# Minibinder variants against an Rrf2 family protein

The target was an Rrf2 family protein from Bacillota.

Target sequence: MQLNRTTDYVVRIVYFLSNENRIFTSEEISEAIGCSRGYVISILRKLSKEGLVEVIRGVKGGFRLKKRPDAISLFDVIKIMEDTICINQCLNEEENCNLKATDYCPVRRFYLSLQEQIESELKHMTFEMLRKSGGGADRIF

Starting binder sequence: GKPPMTDAAIAAHERRLDDALLRVEARARERARRRRGGEEDEEEDIRAYRDDEFMDELFEEFDRNWDEFLRRYDYNQ

All structures and binding effects described here were computed, and only experiments could confirm them.

## 1. D63→Q

Computed binding went down with D63→Q, in the binder's third helix. The aspartate had formed salt bridges with target R45 and K49, and the glutamine variant could not be placed reliably on the target. Glutamine is both longer and neutral, so it probably matched this pair of positive side chains less well.

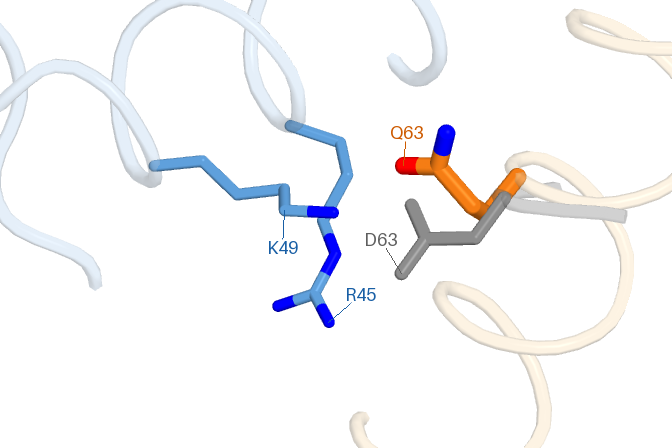
D63→Q beside target R45 and K49, with the old side chain in gray, the new one in orange and target residues in blue. Each close-up shows one of several predicted models, with close polar atoms joined by dashes; the text follows the consensus of the predictions, so the two can differ.

## 2. D63→E

D63→E was also inferior to the starting design by the score. Glutamate kept the charge that had paired with target R45 and K49, yet no dependable bound arrangement emerged. Charge alone therefore seemed insufficient: one extra methylene may have put the carboxylate out of position.

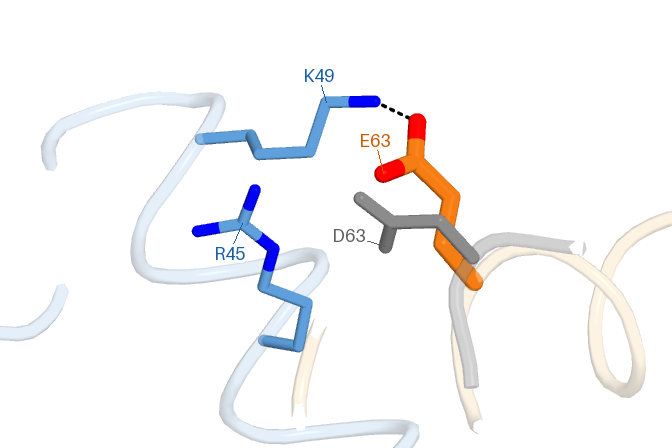
D63→E with target R45 and K49.

## 3. L70→D

L70→D, farther along the third helix, was predicted to strengthen binding greatly. Leucine had made no consistent contact with the target, whereas aspartate formed a salt bridge with target K46. Replacing an unused hydrophobic group with a complementary charge plausibly explained the gain.

Other binder contacts shifted too. W66 gained a hydrogen bond to target S42 and contact with target Y39, L21 replaced L17 against target G38, and Y75 stopped packing against target N4. This design became the current lead.

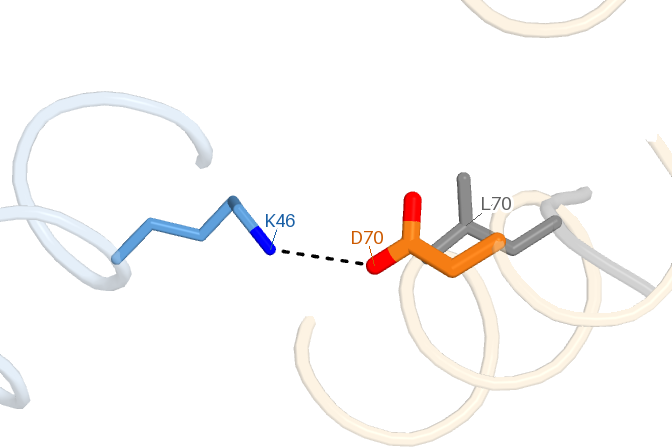
L70→D with target K46.

## 4. D63→E

With D70 in place, D63→E sent computed binding sharply down. The salt bridges to target R45 and K49 again gave way to a complex too uncertain to interpret. The added charge pair at binder position 70 evidently did not make the longer acid acceptable.

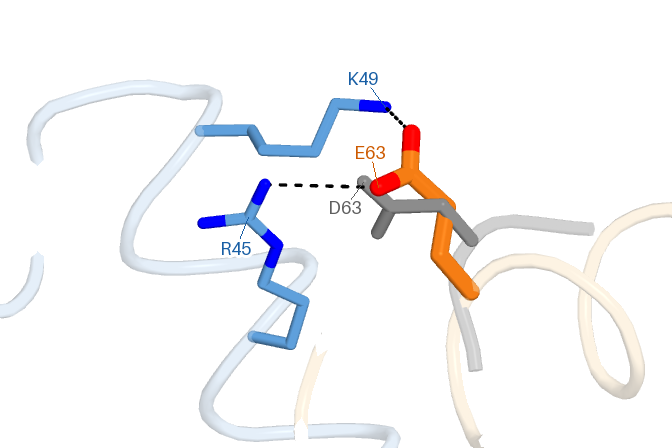
D63→E in the D70 background, with target R45 and K49.

## 5. M55→D

M55→D, early in the third helix, was far inferior to the current lead by the score. Methionine had only grazed target V55 and R57, and aspartate found no lasting partner. Binder D52 lost its salt bridge to target R57, and binder L58 lost contact with target I41.

New hydrogen bonds, from binder Y49 to target R37 and binder E53 to target S26, did not compensate. Another negative charge among binder D52, E53 and D56 may have disturbed this segment, suggesting that a residue with little direct contact can still support its neighbors.

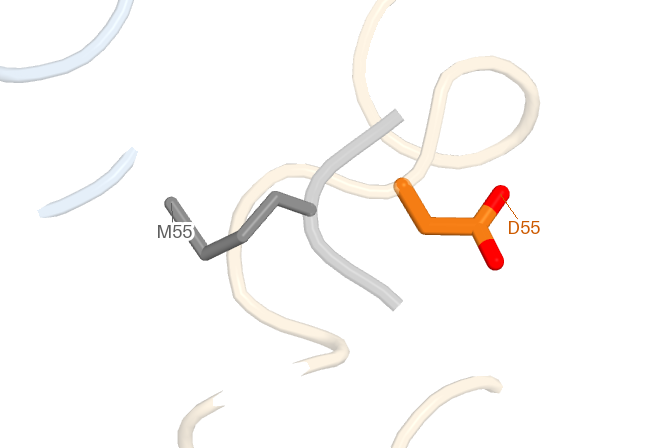
M55→D with the old binder overlaid on the new pose and no target residue near enough to draw.

## 6. E14→R

In the first helix, E14→R was predicted to weaken binding. Glutamate had hydrogen-bonded to target S36 and rested against target Y39, while arginine kept only the Y39 contact. Contacts from binder M5 to target N4 and binder W66 to target Y39 also disappeared. Exchanging a hydrogen-bond acceptor for a longer, positive donor probably suited this site poorly.

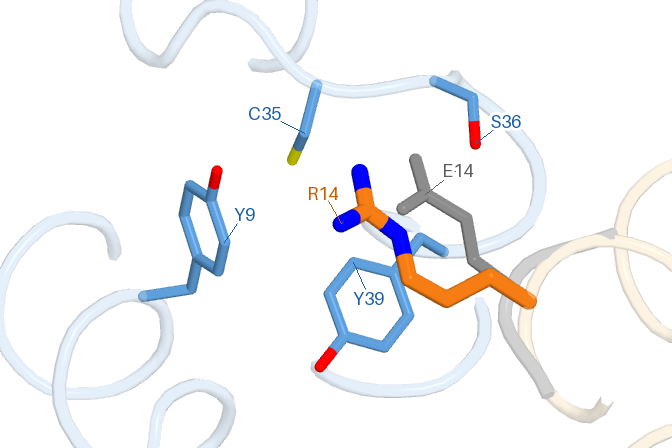
E14→R among target Y9, C35, S36 and Y39.

## 7. E14→G

Computed binding fell steeply with E14→G. Glycine only brushed target S36, keeping neither the hydrogen bond nor the packing against target Y39. Binder I10 and L17 each gained a contact, while M5, L21 and W66 each lost one. Besides removing the side chain, glycine may have loosened the helix through its backbone flexibility.

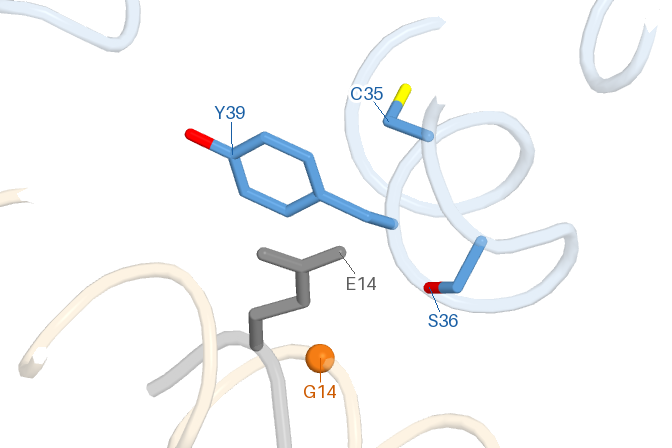
E14→G near target C35, S36 and Y39.

## 8. D18→N

The first-helix mutation D18→N was superior by the score and joined D70 in the current lead. Aspartate had hydrogen-bonded to target S36 and the backbone of target G38. Asparagine preserved the backbone bond and lay against S36, while binder W66 lost contact with target Y39. A neutral amide could thus serve the same backbone site, although the contacts did not explain the improvement.

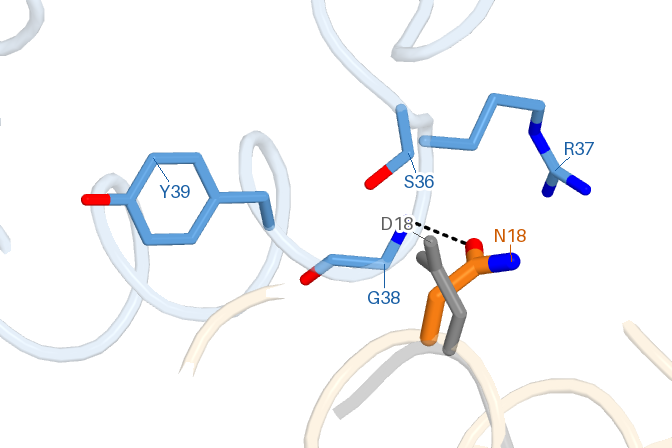
D18→N beside target S36, R37, G38 and Y39.

## 9. W66→Y

W66→Y, in the third helix, was predicted to weaken binding severely. Tryptophan had contacted target T6, K46 and M81 while hydrogen-bonding to target S42. With tyrosine, the binder's placement was uncertain. Tyrosine is also aromatic and can donate a hydrogen bond, but its smaller ring and differently placed donor probably could not fill both roles.

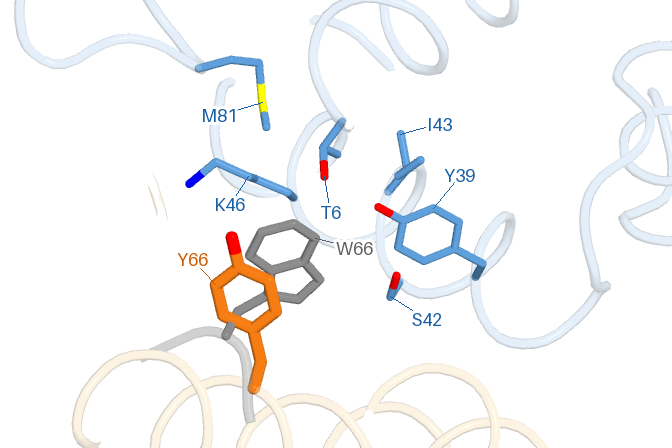
W66→Y surrounded by target T6, Y39, S42, I43, K46 and M81.

## 10. K2→R

K2→R, in the binder's N-terminal loop, left computed binding essentially unchanged and was not retained. Lysine had no regular partner, whereas arginine formed a salt bridge with target D83. An exposed charge pair on a flexible end may barely repay the cost of holding that end still.

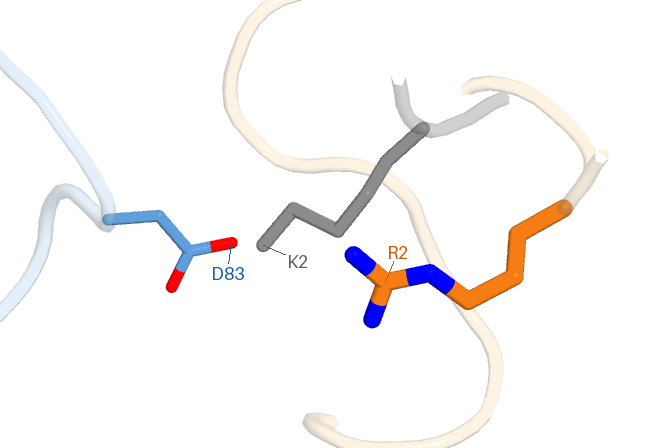
K2→R and target D83, with the old binder overlaid on the new pose.

## 11. E14→W

The design carrying E14→W was greatly inferior by the score. In the current lead, glutamate had lain against target Y39, but the tryptophan variant yielded no trustworthy complex. The bulky ring may not have fitted, and loss of the carboxylate was common to all three replacements at this position.

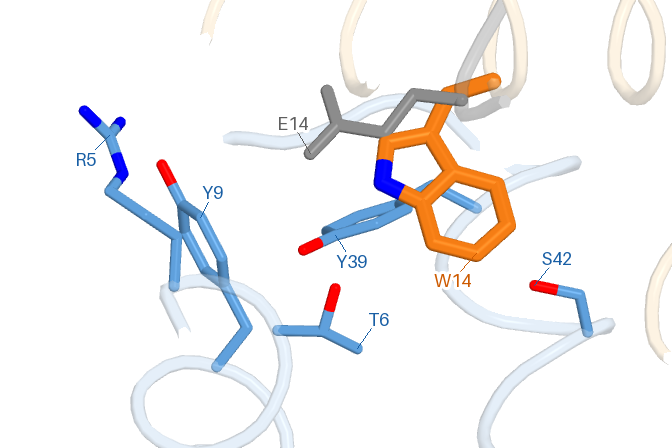
E14→W with target R5, T6, Y9, Y39 and S42.

## 12. F62→L

Predicted binding stayed about level with F62→L in the third helix, and the current lead kept F62. Phenylalanine had covered target G38, I41 and S42, while leucine still reached I41 and S42. This patch apparently accepted a smaller hydrophobic side chain without an aromatic ring.

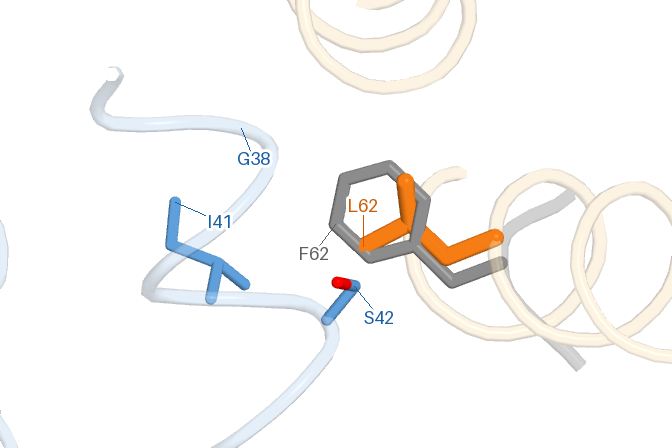
F62→L against target G38, I41 and S42.

## 13. D63→N

D63→N lowered computed binding substantially. Aspartate had packed and formed salt bridges with target R45 and K49, whereas asparagine left the binding geometry unresolved. Because asparagine is nearly the same size, this comparison pointed to charge. Together with the glutamate and glutamine designs, it suggested that the site needed both a negative charge and a short reach.

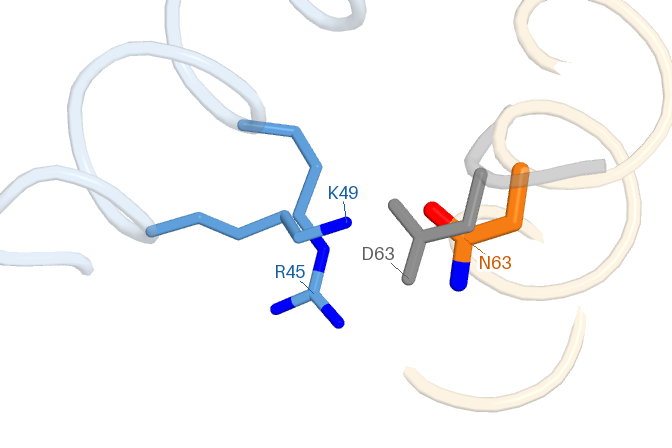
D63→N with target R45 and K49.

## 14. F59→H

A large drop in computed binding followed F59→H in the third helix. Phenylalanine had rested on target R45 and V55, but histidine held only R45. Binder L58 also lost target I41, although binder W66 regained target Y39. The smaller, more polar ring was probably a poor partner for the nonpolar valine.

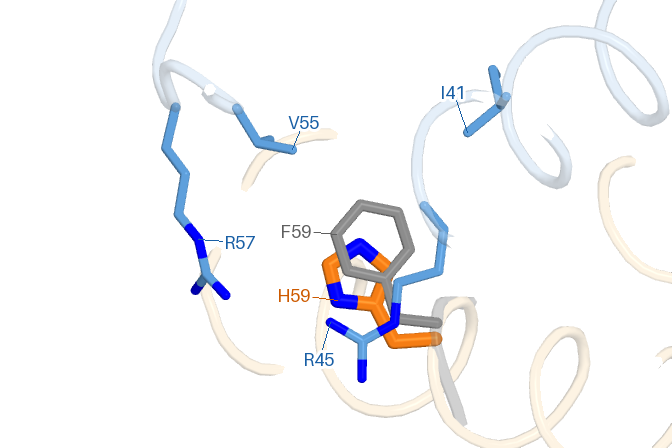
F59→H among target I41, R45, V55 and R57.

## 15. D74→R

D74→R, in the binder's C-terminal loop, was predicted to strengthen binding and was carried into the current lead. Aspartate had sat near target D83, another negative charge. Arginine formed a salt bridge with D83, packed against it and target M81, and hydrogen-bonded to the backbone of target I80. The backbone of binder Y75 also gained a hydrogen bond to D83.

Turning repulsion into attraction, with this added contact, apparently outweighed the arginine's proximity to the positive target K46.

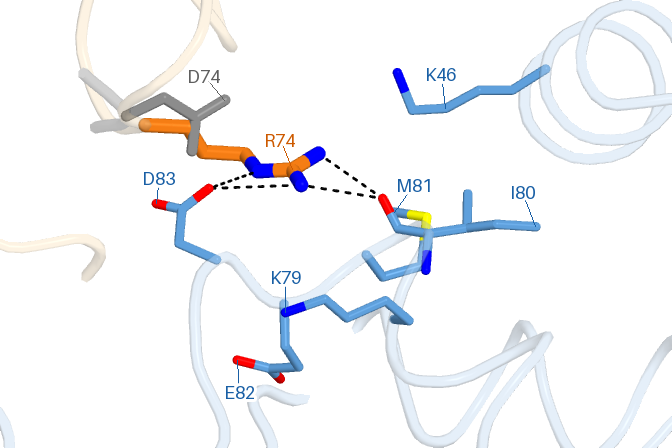
D74→R near target K46, K79, I80, M81, E82 and D83.

## 16. A11→E

A11→E, in the first helix, was roughly equal to the current lead by the score and was not kept. Alanine had scarcely reached target R5, whereas glutamate lay against it and formed a salt bridge. Binder N18 traded packing for a hydrogen bond at target S36, and the backbone of binder D52 bonded to target R57, but binder L21 lost target I41. These changes may have canceled out.

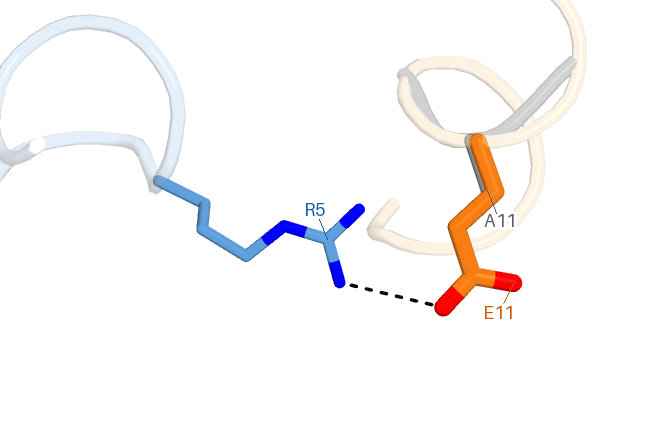
A11→E with target R5.

## 17. F59→E

F59→E was predicted to weaken binding drastically. The ring that had packed against target R45 and V55 was gone, and no convincing bound structure remained. Although an acid might seem suited to the neighboring arginine, both this result and the histidine design suggested that hydrophobic coverage mattered more.

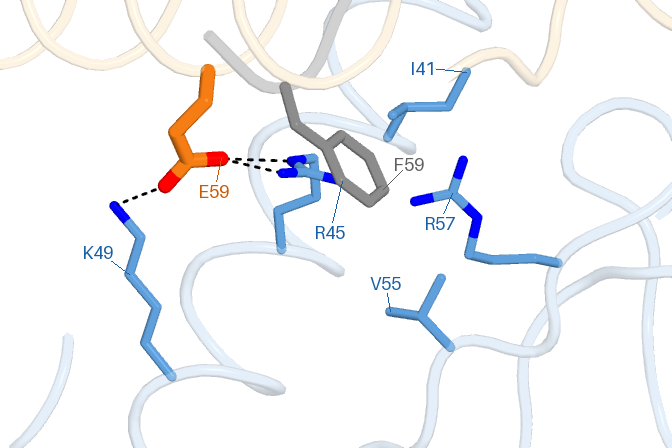
F59→E among target I41, R45, K49, V55 and R57.

## The best design and what the target favored

The best design combined D18→N + L70→D + D74→R. It was far superior to the start by the score, and its interface was predicted with confidence.

Final binder sequence: GKPPMTDAAIAAHERRLNDALLRVEARARERARRRRGGEEDEEEDIRAYRDDEFMDELFEEFDRNWDEFDRRYRYNQ

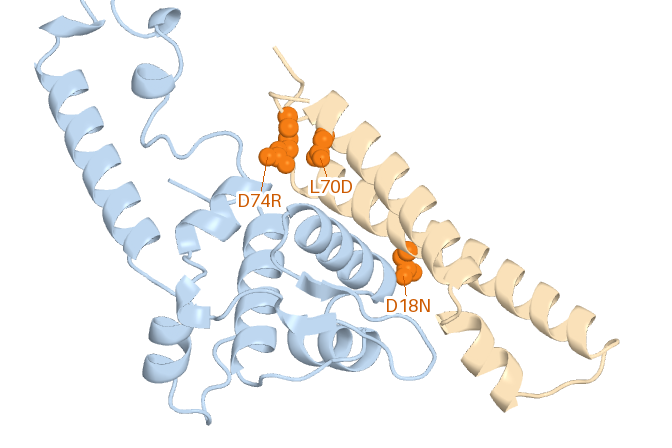
The final complex, with the target in pale blue, the binder in pale orange and side chains that differ from the start as orange spheres.

The predictions favored a third helix that combined precisely placed acids with hydrophobic packing. Binder D63 paired with target R45 and K49, and binder D70 with target K46. Binder F59 supplied a nonpolar ring against target R45 and V55, while binder W66 spanned target T6, K46 and M81 and hydrogen-bonded to S42. Binder position 62 accepted either phenylalanine or leucine.

Beyond that helix, the predictions favored glutamate at binder position 14, which finally contacted target R5 and Y39, asparagine at 18 beside target S36, and arginine at 74 facing target D83.

They argued against lengthening or neutralizing binder D63, making F59 polar, replacing W66 with tyrosine, placing aspartate at 55, or exchanging E14 for arginine, glycine or tryptophan. Extra salt bridges from binder positions 2 and 11 brought no clear predicted benefit, so the value of a charge pair appeared to depend on where it sat.